Substitutions in a minibinder against a putative Microbacterium transcriptional regulator

The target was a putative transcriptional regulator from an unclassified Microbacterium.

Target sequence: MSADTRIDPLDALLALEAALATEERDLRGVLNLGANDIVVLRLLLAAEQADALVRPSEISRTLAISTAATTALIDRLETRGYLARRPHESDRRSIRVTATIPDDSPIRAAFATSRAHRADALDGLLPEQSDAVASAFRRLSSAIAPGE

Starting binder sequence: MSRRARRDRDAFRRARDEFLRRKRDPSSSSRERRAALEEWARAFNRLNGSLESDGNFQDYREALLAA

A model of the two together, with the target as the first chain:
Amino acid sequence: MSADTRIDPLDALLALEAALATEERDLRGVLNLGANDIVVLRLLLAAEQADALVRPSEISRTLAISTAATTALIDRLETRGYLARRPHESDRRSIRVTATIPDDSPIRAAFATSRAHRADALDGLLPEQSDAVASAFRRLSSAIAPGE
Amino acid sequence: MSRRARRDRDAFRRARDEFLRRKRDPSSSSRERRAALEEWARAFNRLNGSLESDGNFQDYREALLAA
């Protein structure tokens, strides 16, 4: 199958979406976790890296599930020791969640491997190229999910 | 911690060490590293089951962190 030398960004996006879906399916199989579990744990680990707090409402919005379903998911993951609820320092009635996955676990190793593959793929872009890619991703994200 | 949970913990630690060895080895293929990760994940899930059966949920994280 010969490809046109011109790369349409929408075709590249479709290919990326397929690759992401394949990776997520593989992670679920390897880790014996559900699809929603993978998404939440990835969100919490990214927030951990940024020293950011995650609200239950952010989980509900990210998964497009109800408040009740979000609570049930948080309860299940907390029981397994993968996350913990913490009161917010400046508003004790407000709850935050943080990752508590053991540092020495295959869950962290799998997500670290996934993150390394992405970093390696983007390594070597010139600063101008990197800026253009980041801008394009932001525009797409804003168009699809305007809370971002 | 029960005798079964201790065996599962030891198996978990061995699988972890094998994965780490493969990760550090430049001659290991991506397929070999993935297989080692899968073995470690299976041992992790088995240990979780043994600890839950013992009713030692509070010790669960301690067993995994004690390395």
């Amino acid at each position: 199958m010969s490809a046109d030398t011109r790369i349409d960004p929408l075709d590249a996006l479709l290919a990326l979406e397929a690759a992401l879906a394949t990776e997520e399916r593989d992670l679920r199989g390897v880790l014996n976790l559900g699809a929603n579990d993978i998404v939440v744990l990835r969100l919490l680990l990214a927030a951990e890296q940024a020293d950011a707090l995650v609200r239950p409402s952010e989980i509900s919005r990210t998964l497009a599930i109800s408040t009740a379903a979000t609570t049930a998911l948080i309860d299940r993951l907390e029981t397994r020791g993968y996350l913990a609820r913490r009161p917010h320092e400046s508003d004790r009635r407000s709850i935050r969640v943080t990752a508590t996955i053991p540092d020495d676990s295959p869950i962290r190793a799998a997500f670290a491997t996934s993150r390394a593959h992405r970093a390696d793929a983007l390594d070597g872009l010139l600063p101008e190229q990197s800026d253009a890619v980041a801008s394009a991703f932001r525009r797409l994200s804003s168009a699809i999910a305007p809370g971002e | 911690m029960s005798r079964r949970a201790r065996r599962d913990r030891d198996a978990f630690r061995r699988a972890r060490d094998e994965f780490l060895r493969r990760k550090r080895d430049p001659s290991s293929s991506s397929r070999e590293r993935r297989a080692a990760l899968e073995e470690w994940a299976r041992a992790f899930n088995r240990l979780n089951g043994s600890l839950e059966s013992d009713g030692n949920f509070q010790d669960y994280r301690e067993a995994l962190l004690a390395a």

All structures and binding outcomes here were computed, not measured.

The first variant was N45E+E52R, both in the binder's second helix. Asn45 only grazed the target's Leu31 and Asn32, and Glu52 had no stable partner. The pair appeared to raise predicted affinity and became the reference, the design on which further substitutions were made. Glu45 formed a salt bridge with target Arg80 and a hydrogen bond to Tyr82, while Arg52 lay against target Thr79 and bonded to its backbone. Binder Asn48 also reached the backbone of Arg80. These polar links probably helped, though neither substitution could be credited alone.

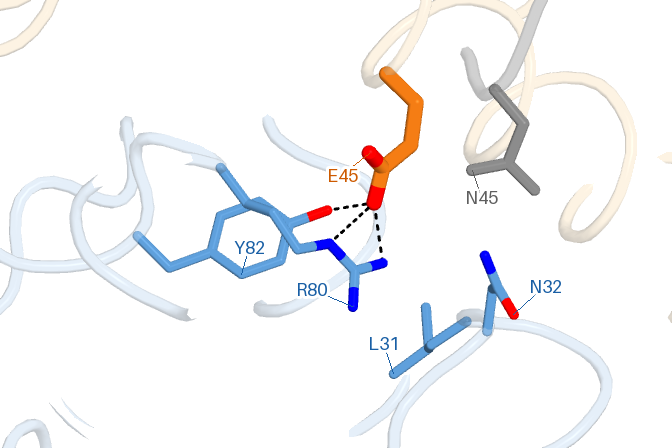
N45E beside target Leu31, Asn32, Arg80 and Tyr82, with the old side chain gray, the new one orange and the target's residues blue. In every panel, a dashed line is a polar contact in that particular model; the text goes by what most predictions agree on, which may be fewer bonds.

R52K replaced the arginine that held target Thr79. Relative to the reference, it was predicted to be a roughly equivalent binder, so Arg52 stayed. Lysine only brushed Thr79, suggesting that the backbone hydrogen bond was dispensable, at least with a positive charge still present.

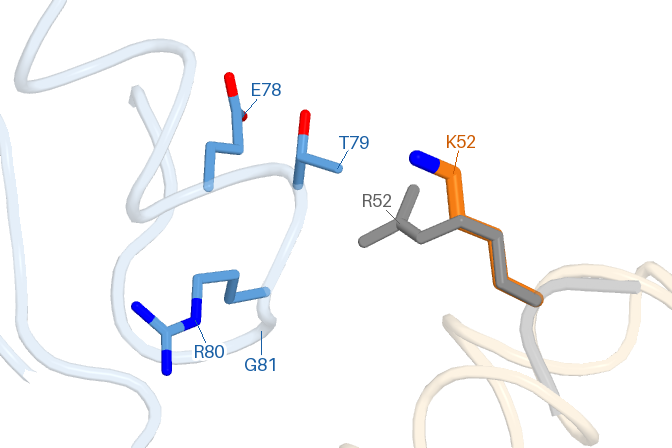
R52K with target Glu78, Thr79, Arg80 and Gly81.

E38D+R61K changed Glu38, which rested on target Val30, and Arg61 in the third helix, which touched target Gly81 and bonded to its backbone. Next to the reference, this variant was predicted to bind far worse and was dropped. It could not be placed reliably on the target. Both charges were preserved, so reach or hydrogen-bonding geometry may have mattered at either position.

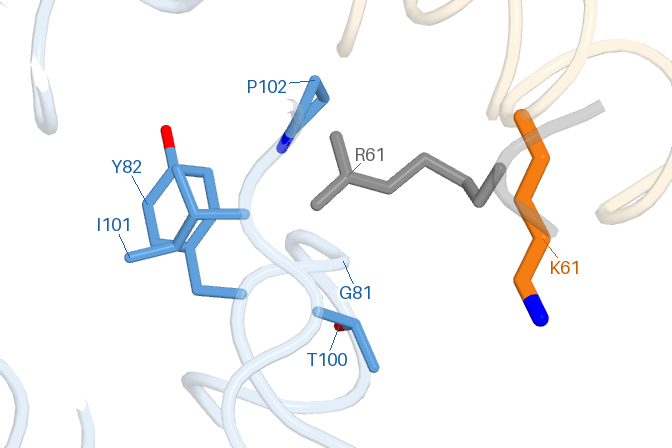
R61K near target Gly81, Tyr82, Thr100 and Pro102.

W40Y+E45Y altered Trp40, which lay across target Asp104, Ser105, Pro106 and Ala109, and Glu45, the partner of target Arg80 and Tyr82. The variant was expected to bind less strongly and was set aside. Its binding mode was uncertain, leaving no dependable contacts to interpret. A smaller ring at position 40 or a bulky one at 45 could have been responsible.

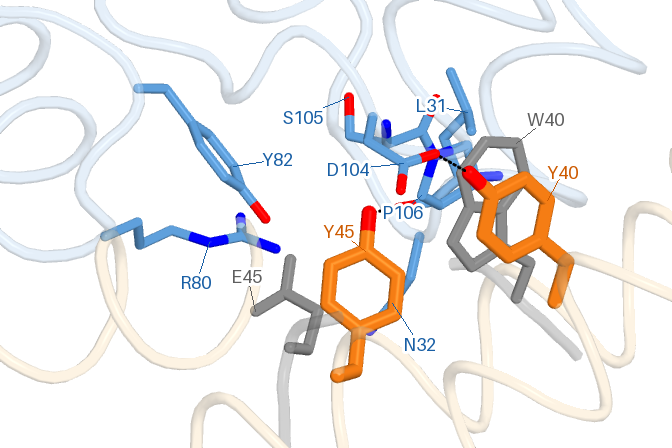
W40Y+E45Y with target residues including Arg80, Tyr82, Asp104 and Pro106.

R16K, in the first helix, exchanged an arginine that leaned on target Asp104 and formed a salt bridge with it. Predicted affinity seemed to stay about where it was, and Arg16 was retained. Lysine made the same contacts, so either positive side chain apparently served.

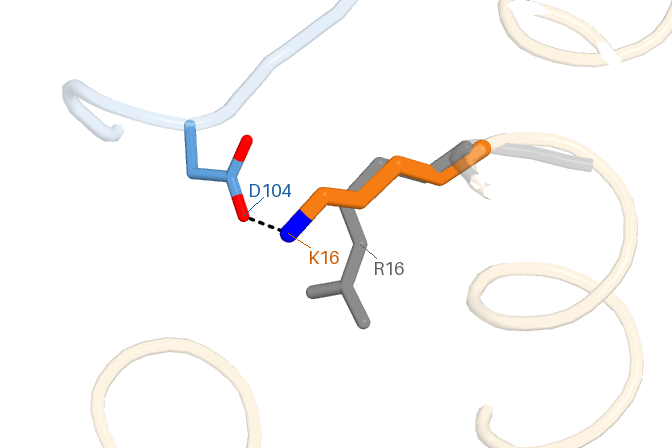
R16K beside target Asp104.

W40L changed only the tryptophan covering target Asp104 through Pro106 and Ala109. It made a far poorer predicted binder than the reference and was discarded. No trustworthy arrangement of the complex emerged. Leucine is hydrophobic too, but probably could not span the surface covered by the broad indole ring.

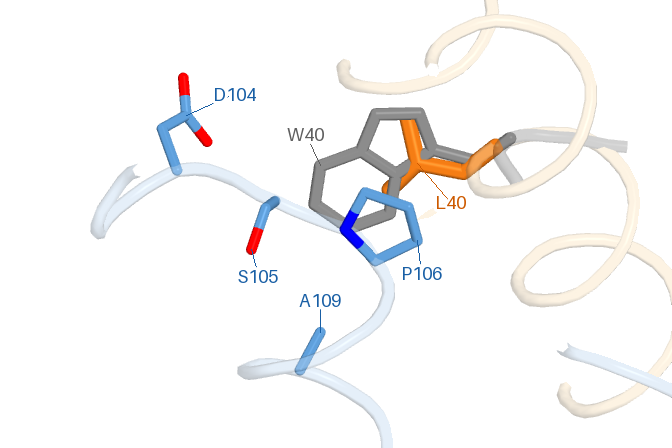
W40L laid onto the earlier design's pose, with target Asp104, Ser105, Pro106 and Ala109.

L20R+E38K involved Leu20 in the first helix, which had no lasting target contact, and Glu38 on target Val30. The variant bound better in the prediction and became the reference. Arg20 added a salt bridge to target Asp104, while Lys38 still rested on Val30. The new bridge was a plausible cause, although the charge reversal at 38 might also have contributed.

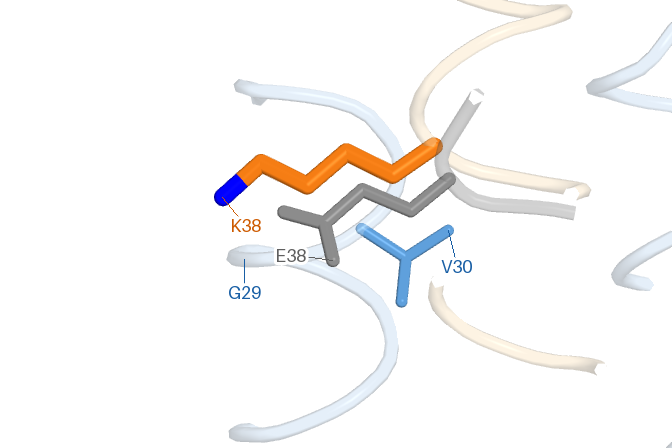
E38K next to target Gly29 and Val30.

N56I replaced a third-helix asparagine that did not consistently touch the target. The variant was predicted to bind more strongly and was carried forward. Ile56 found no stable partner either, so the contacts did not explain the gain. An effect on the binder's own helix was one possibility.

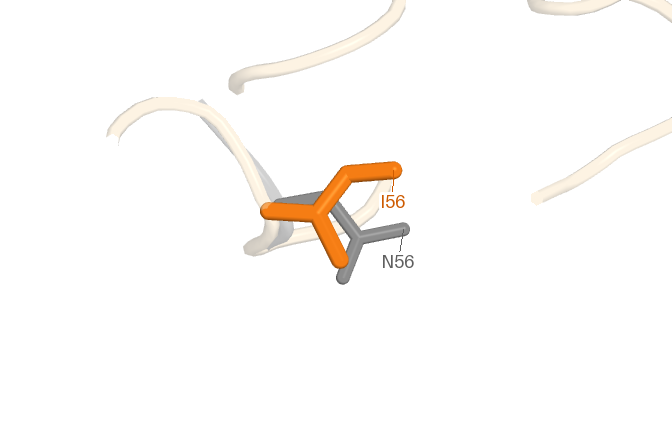
N56I, with no target residue near enough to be drawn.

R61W replaced an arginine that, in this reference, rested on target Thr100 near the like charge of target Arg86. It appeared to lower predicted affinity and was not kept. Trp61 settled on target Pro102, but binder Leu65 lost its hold there and binder Phe44 left target Ile107. Binder Arg52 also traded a bond to target Glu78 for one to Arg80. The large ring may have displaced its neighbours.

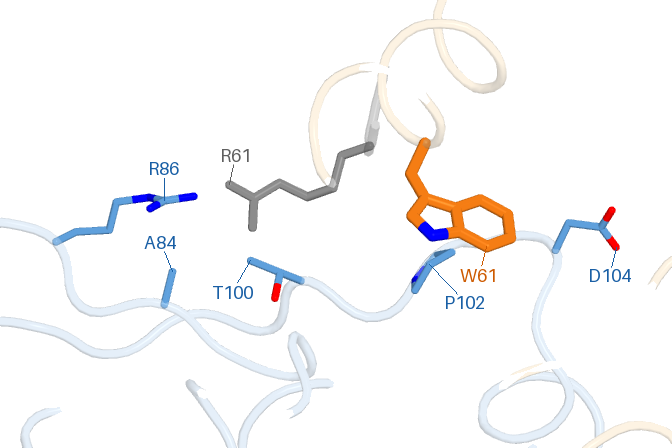
R61W among target Ala84, Arg86, Thr100, Pro102 and Asp104.

R20H+L37V+K38E changed the arginine bridging to target Asp104, the second-helix leucine lying against target Val30, Pro106 and Ala110, and the lysine on Val30. Relative to the reference, the result was a much poorer predicted binder, and it was rejected. His20 offered Asp104 only a hydrogen bond, and binder Arg16 lost its salt bridge too. The shorter Val37 no longer reached Pro106, while Glu38 stayed on Val30. Weaker charge pairing and looser packing were both plausible causes.

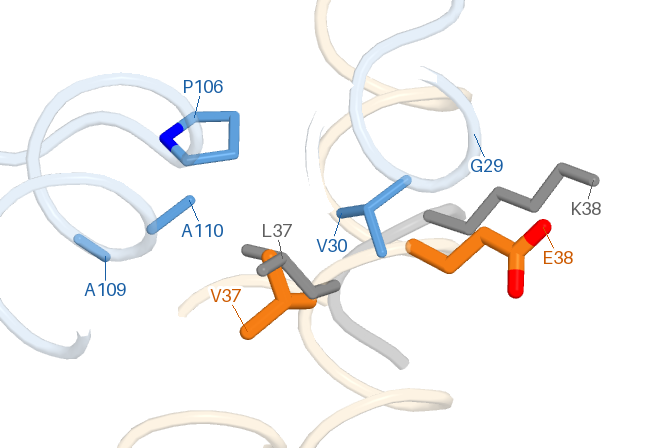
L37V+K38E with target Gly29, Val30, Pro106, Ala109 and Ala110.

R16L+A41V+F44R altered Arg16, paired with target Asp104, and two second-helix residues. Ala41 sat against target Leu31 and Pro106, and Phe44 against target Tyr82, Pro102, Pro106 and Ile107. The variant was computed to bind far worse and was dropped. Its position on the target was unresolved. A lost charge pair, crowding at 41 or a charge in a nonpolar patch could each have hurt.

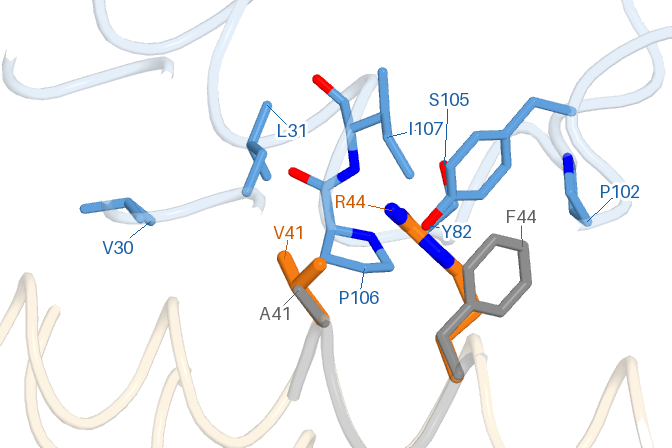
A41V+F44R laid onto the earlier design's pose, with target residues including Leu31, Tyr82, Pro102 and Pro106.

F19Y+S53A+F57L put one substitution in each helix. Phe19 skimmed target Ala109, Ser53 had no regular partner, and Phe57 lay on target Gly81. The variant was expected to bind more strongly and became the reference. Tyr19 gained a hydrogen bond to target Thr113, Leu57 stayed on Gly81, and Ala53 remained unengaged. The added hydroxyl offered the simplest explanation, but it was not tested alone.

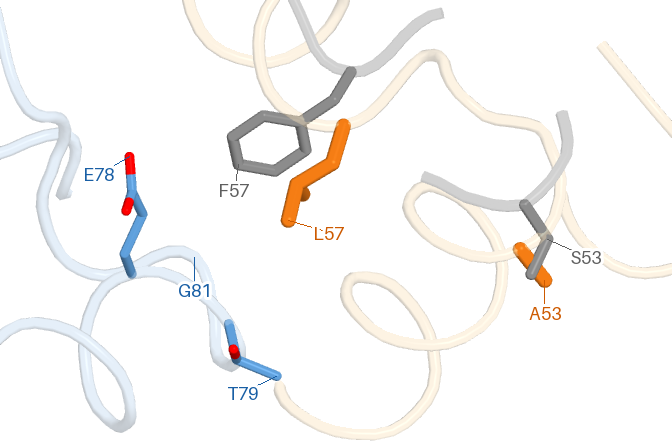
S53A+F57L near target Glu78, Thr79 and Gly81.

F44Q+E45R replaced the phenylalanine nestled among target Tyr82, Pro102, Ser105, Pro106 and Ile107, and the glutamate linked to target Arg80 and Tyr82. Predicted affinity seemed about unchanged, and the reference stood. Gln44 touched only Pro106. Arg45, despite lying near the positive Arg80, bonded to the backbone of target Leu31 and leaned on Asn32. Those contacts may have offset the losses, or the original ones mattered less than they appeared to.

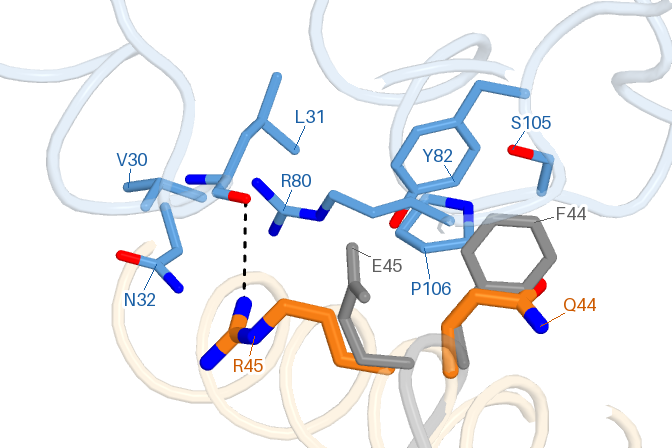
F44Q+E45R with target residues including Leu31, Asn32, Arg80, Tyr82 and Pro106.

Y19V+R34Y+L64I changed Tyr19, bonded to target Thr113, along with Arg34 in the second helix and Leu64 in the third. Arg34 formed a salt bridge with target Asp26 and touched Val30, while Leu64 just reached target Pro102. The combination made a far poorer predicted binder and was discarded. Val19 lost steady contact, Tyr34 lay on Asp26 and Val30 without the bridge, and Ile64 remained marginal. The lost polar interactions were the likeliest cause, though their shares could not be separated.

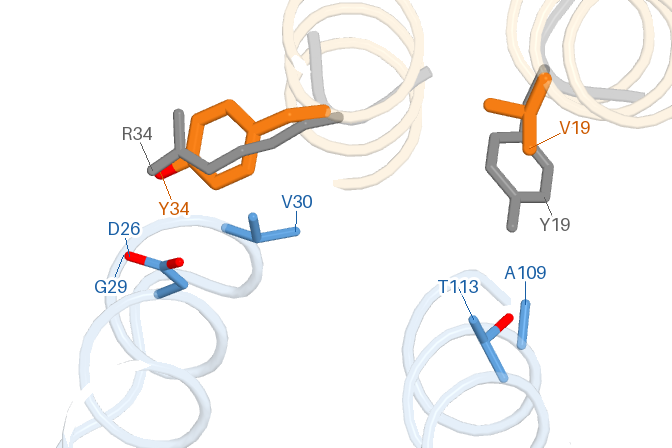
Y19V+R34Y with target Asp26, Gly29, Val30, Ala109 and Thr113.

R61N shortened an arginine that now bonded to the backbones of target Gly81 and Thr100 and rested on Pro102. Next to the reference, the variant was predicted to bind better, and it was kept. Asn61 preserved those contacts and also fitted against Thr100. Binder Gln58 gained hydrogen bonds to target Thr100 and the Leu83 backbone, although the binder lost Arg34's salt bridge and Phe44's contact with Ile107. A compact, neutral side chain probably let the third helix sit more snugly.

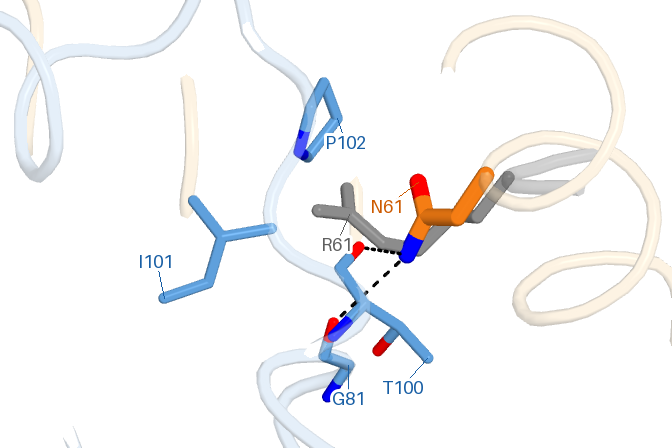
R61N beside target Gly81, Thr100, Ile101 and Pro102.

E45W replaced the glutamate that paired with target Arg80 and hydrogen-bonded to Tyr82. The variant was expected to bind less strongly, so Glu45 stayed. Trp45 made only glancing contact with those residues, though binder Arg34 regained its bridge to target Asp26. Together with the earlier variants, this suggested that position 45 suited a flexible polar side chain better than an aromatic ring.

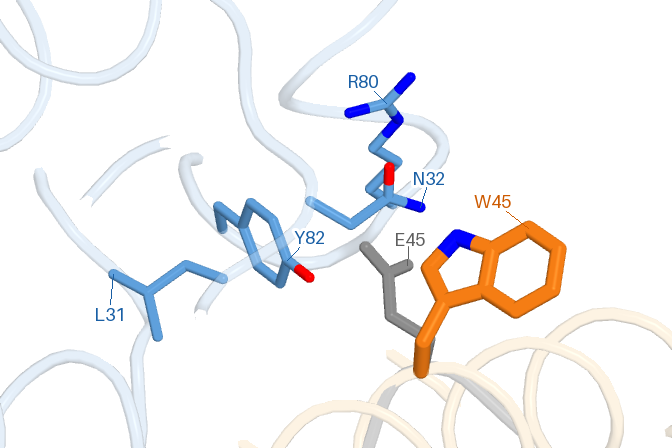
E45W with target Leu31, Asn32, Arg80 and Tyr82.

The best design overall was the reference reached with R61N, carrying F19Y+L20R+E38K+N45E+E52R+S53A+N56I+F57L+R61N. It was predicted to bind far better than the starting design, with a confidently modelled interface.

Final binder sequence: MSRRARRDRDAFRRARDEYRRRKRDPSSSSRERRAALKEWARAFERLNGSLRADGILQDYNEALLAA

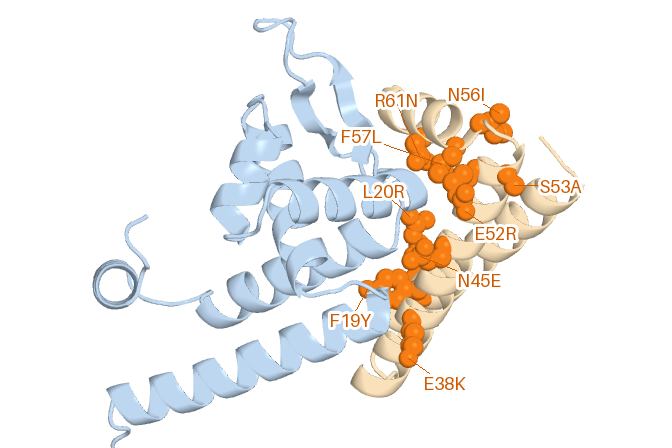
The whole final complex, with the target pale blue, the binder pale orange and side chains that differ from the start as orange spheres.

Against this target, the predictions favored a nonpolar core on the binder's second helix, with Leu37, Trp40, Ala41 and Phe44 gathered around target Pro106. The clearest requirement was the broad ring of Trp40. Support for Leu37 and a small residue at 41 came only from combined substitutions, and position 44 tolerated glutamine alongside Arg45.

Around that core, they favored positive side chains at binder positions 16 and 20 facing target Asp104, tyrosine at 19 for target Thr113, glutamate at 45 for target Arg80 and Tyr82, and arginine or lysine at 52. On the third helix, they preferred a compact hydrogen-bonding residue at 61, with Gln58, Leu64 and Leu65 along target Thr100 and Pro102, and isoleucine at 56 for reasons the contacts did not reveal. The clearest things to avoid were leucine at 40 and tryptophan at 45 or 61. Even conservative substitutions called for care, since E38D+R61K kept both charges and still sharply lowered predicted binding.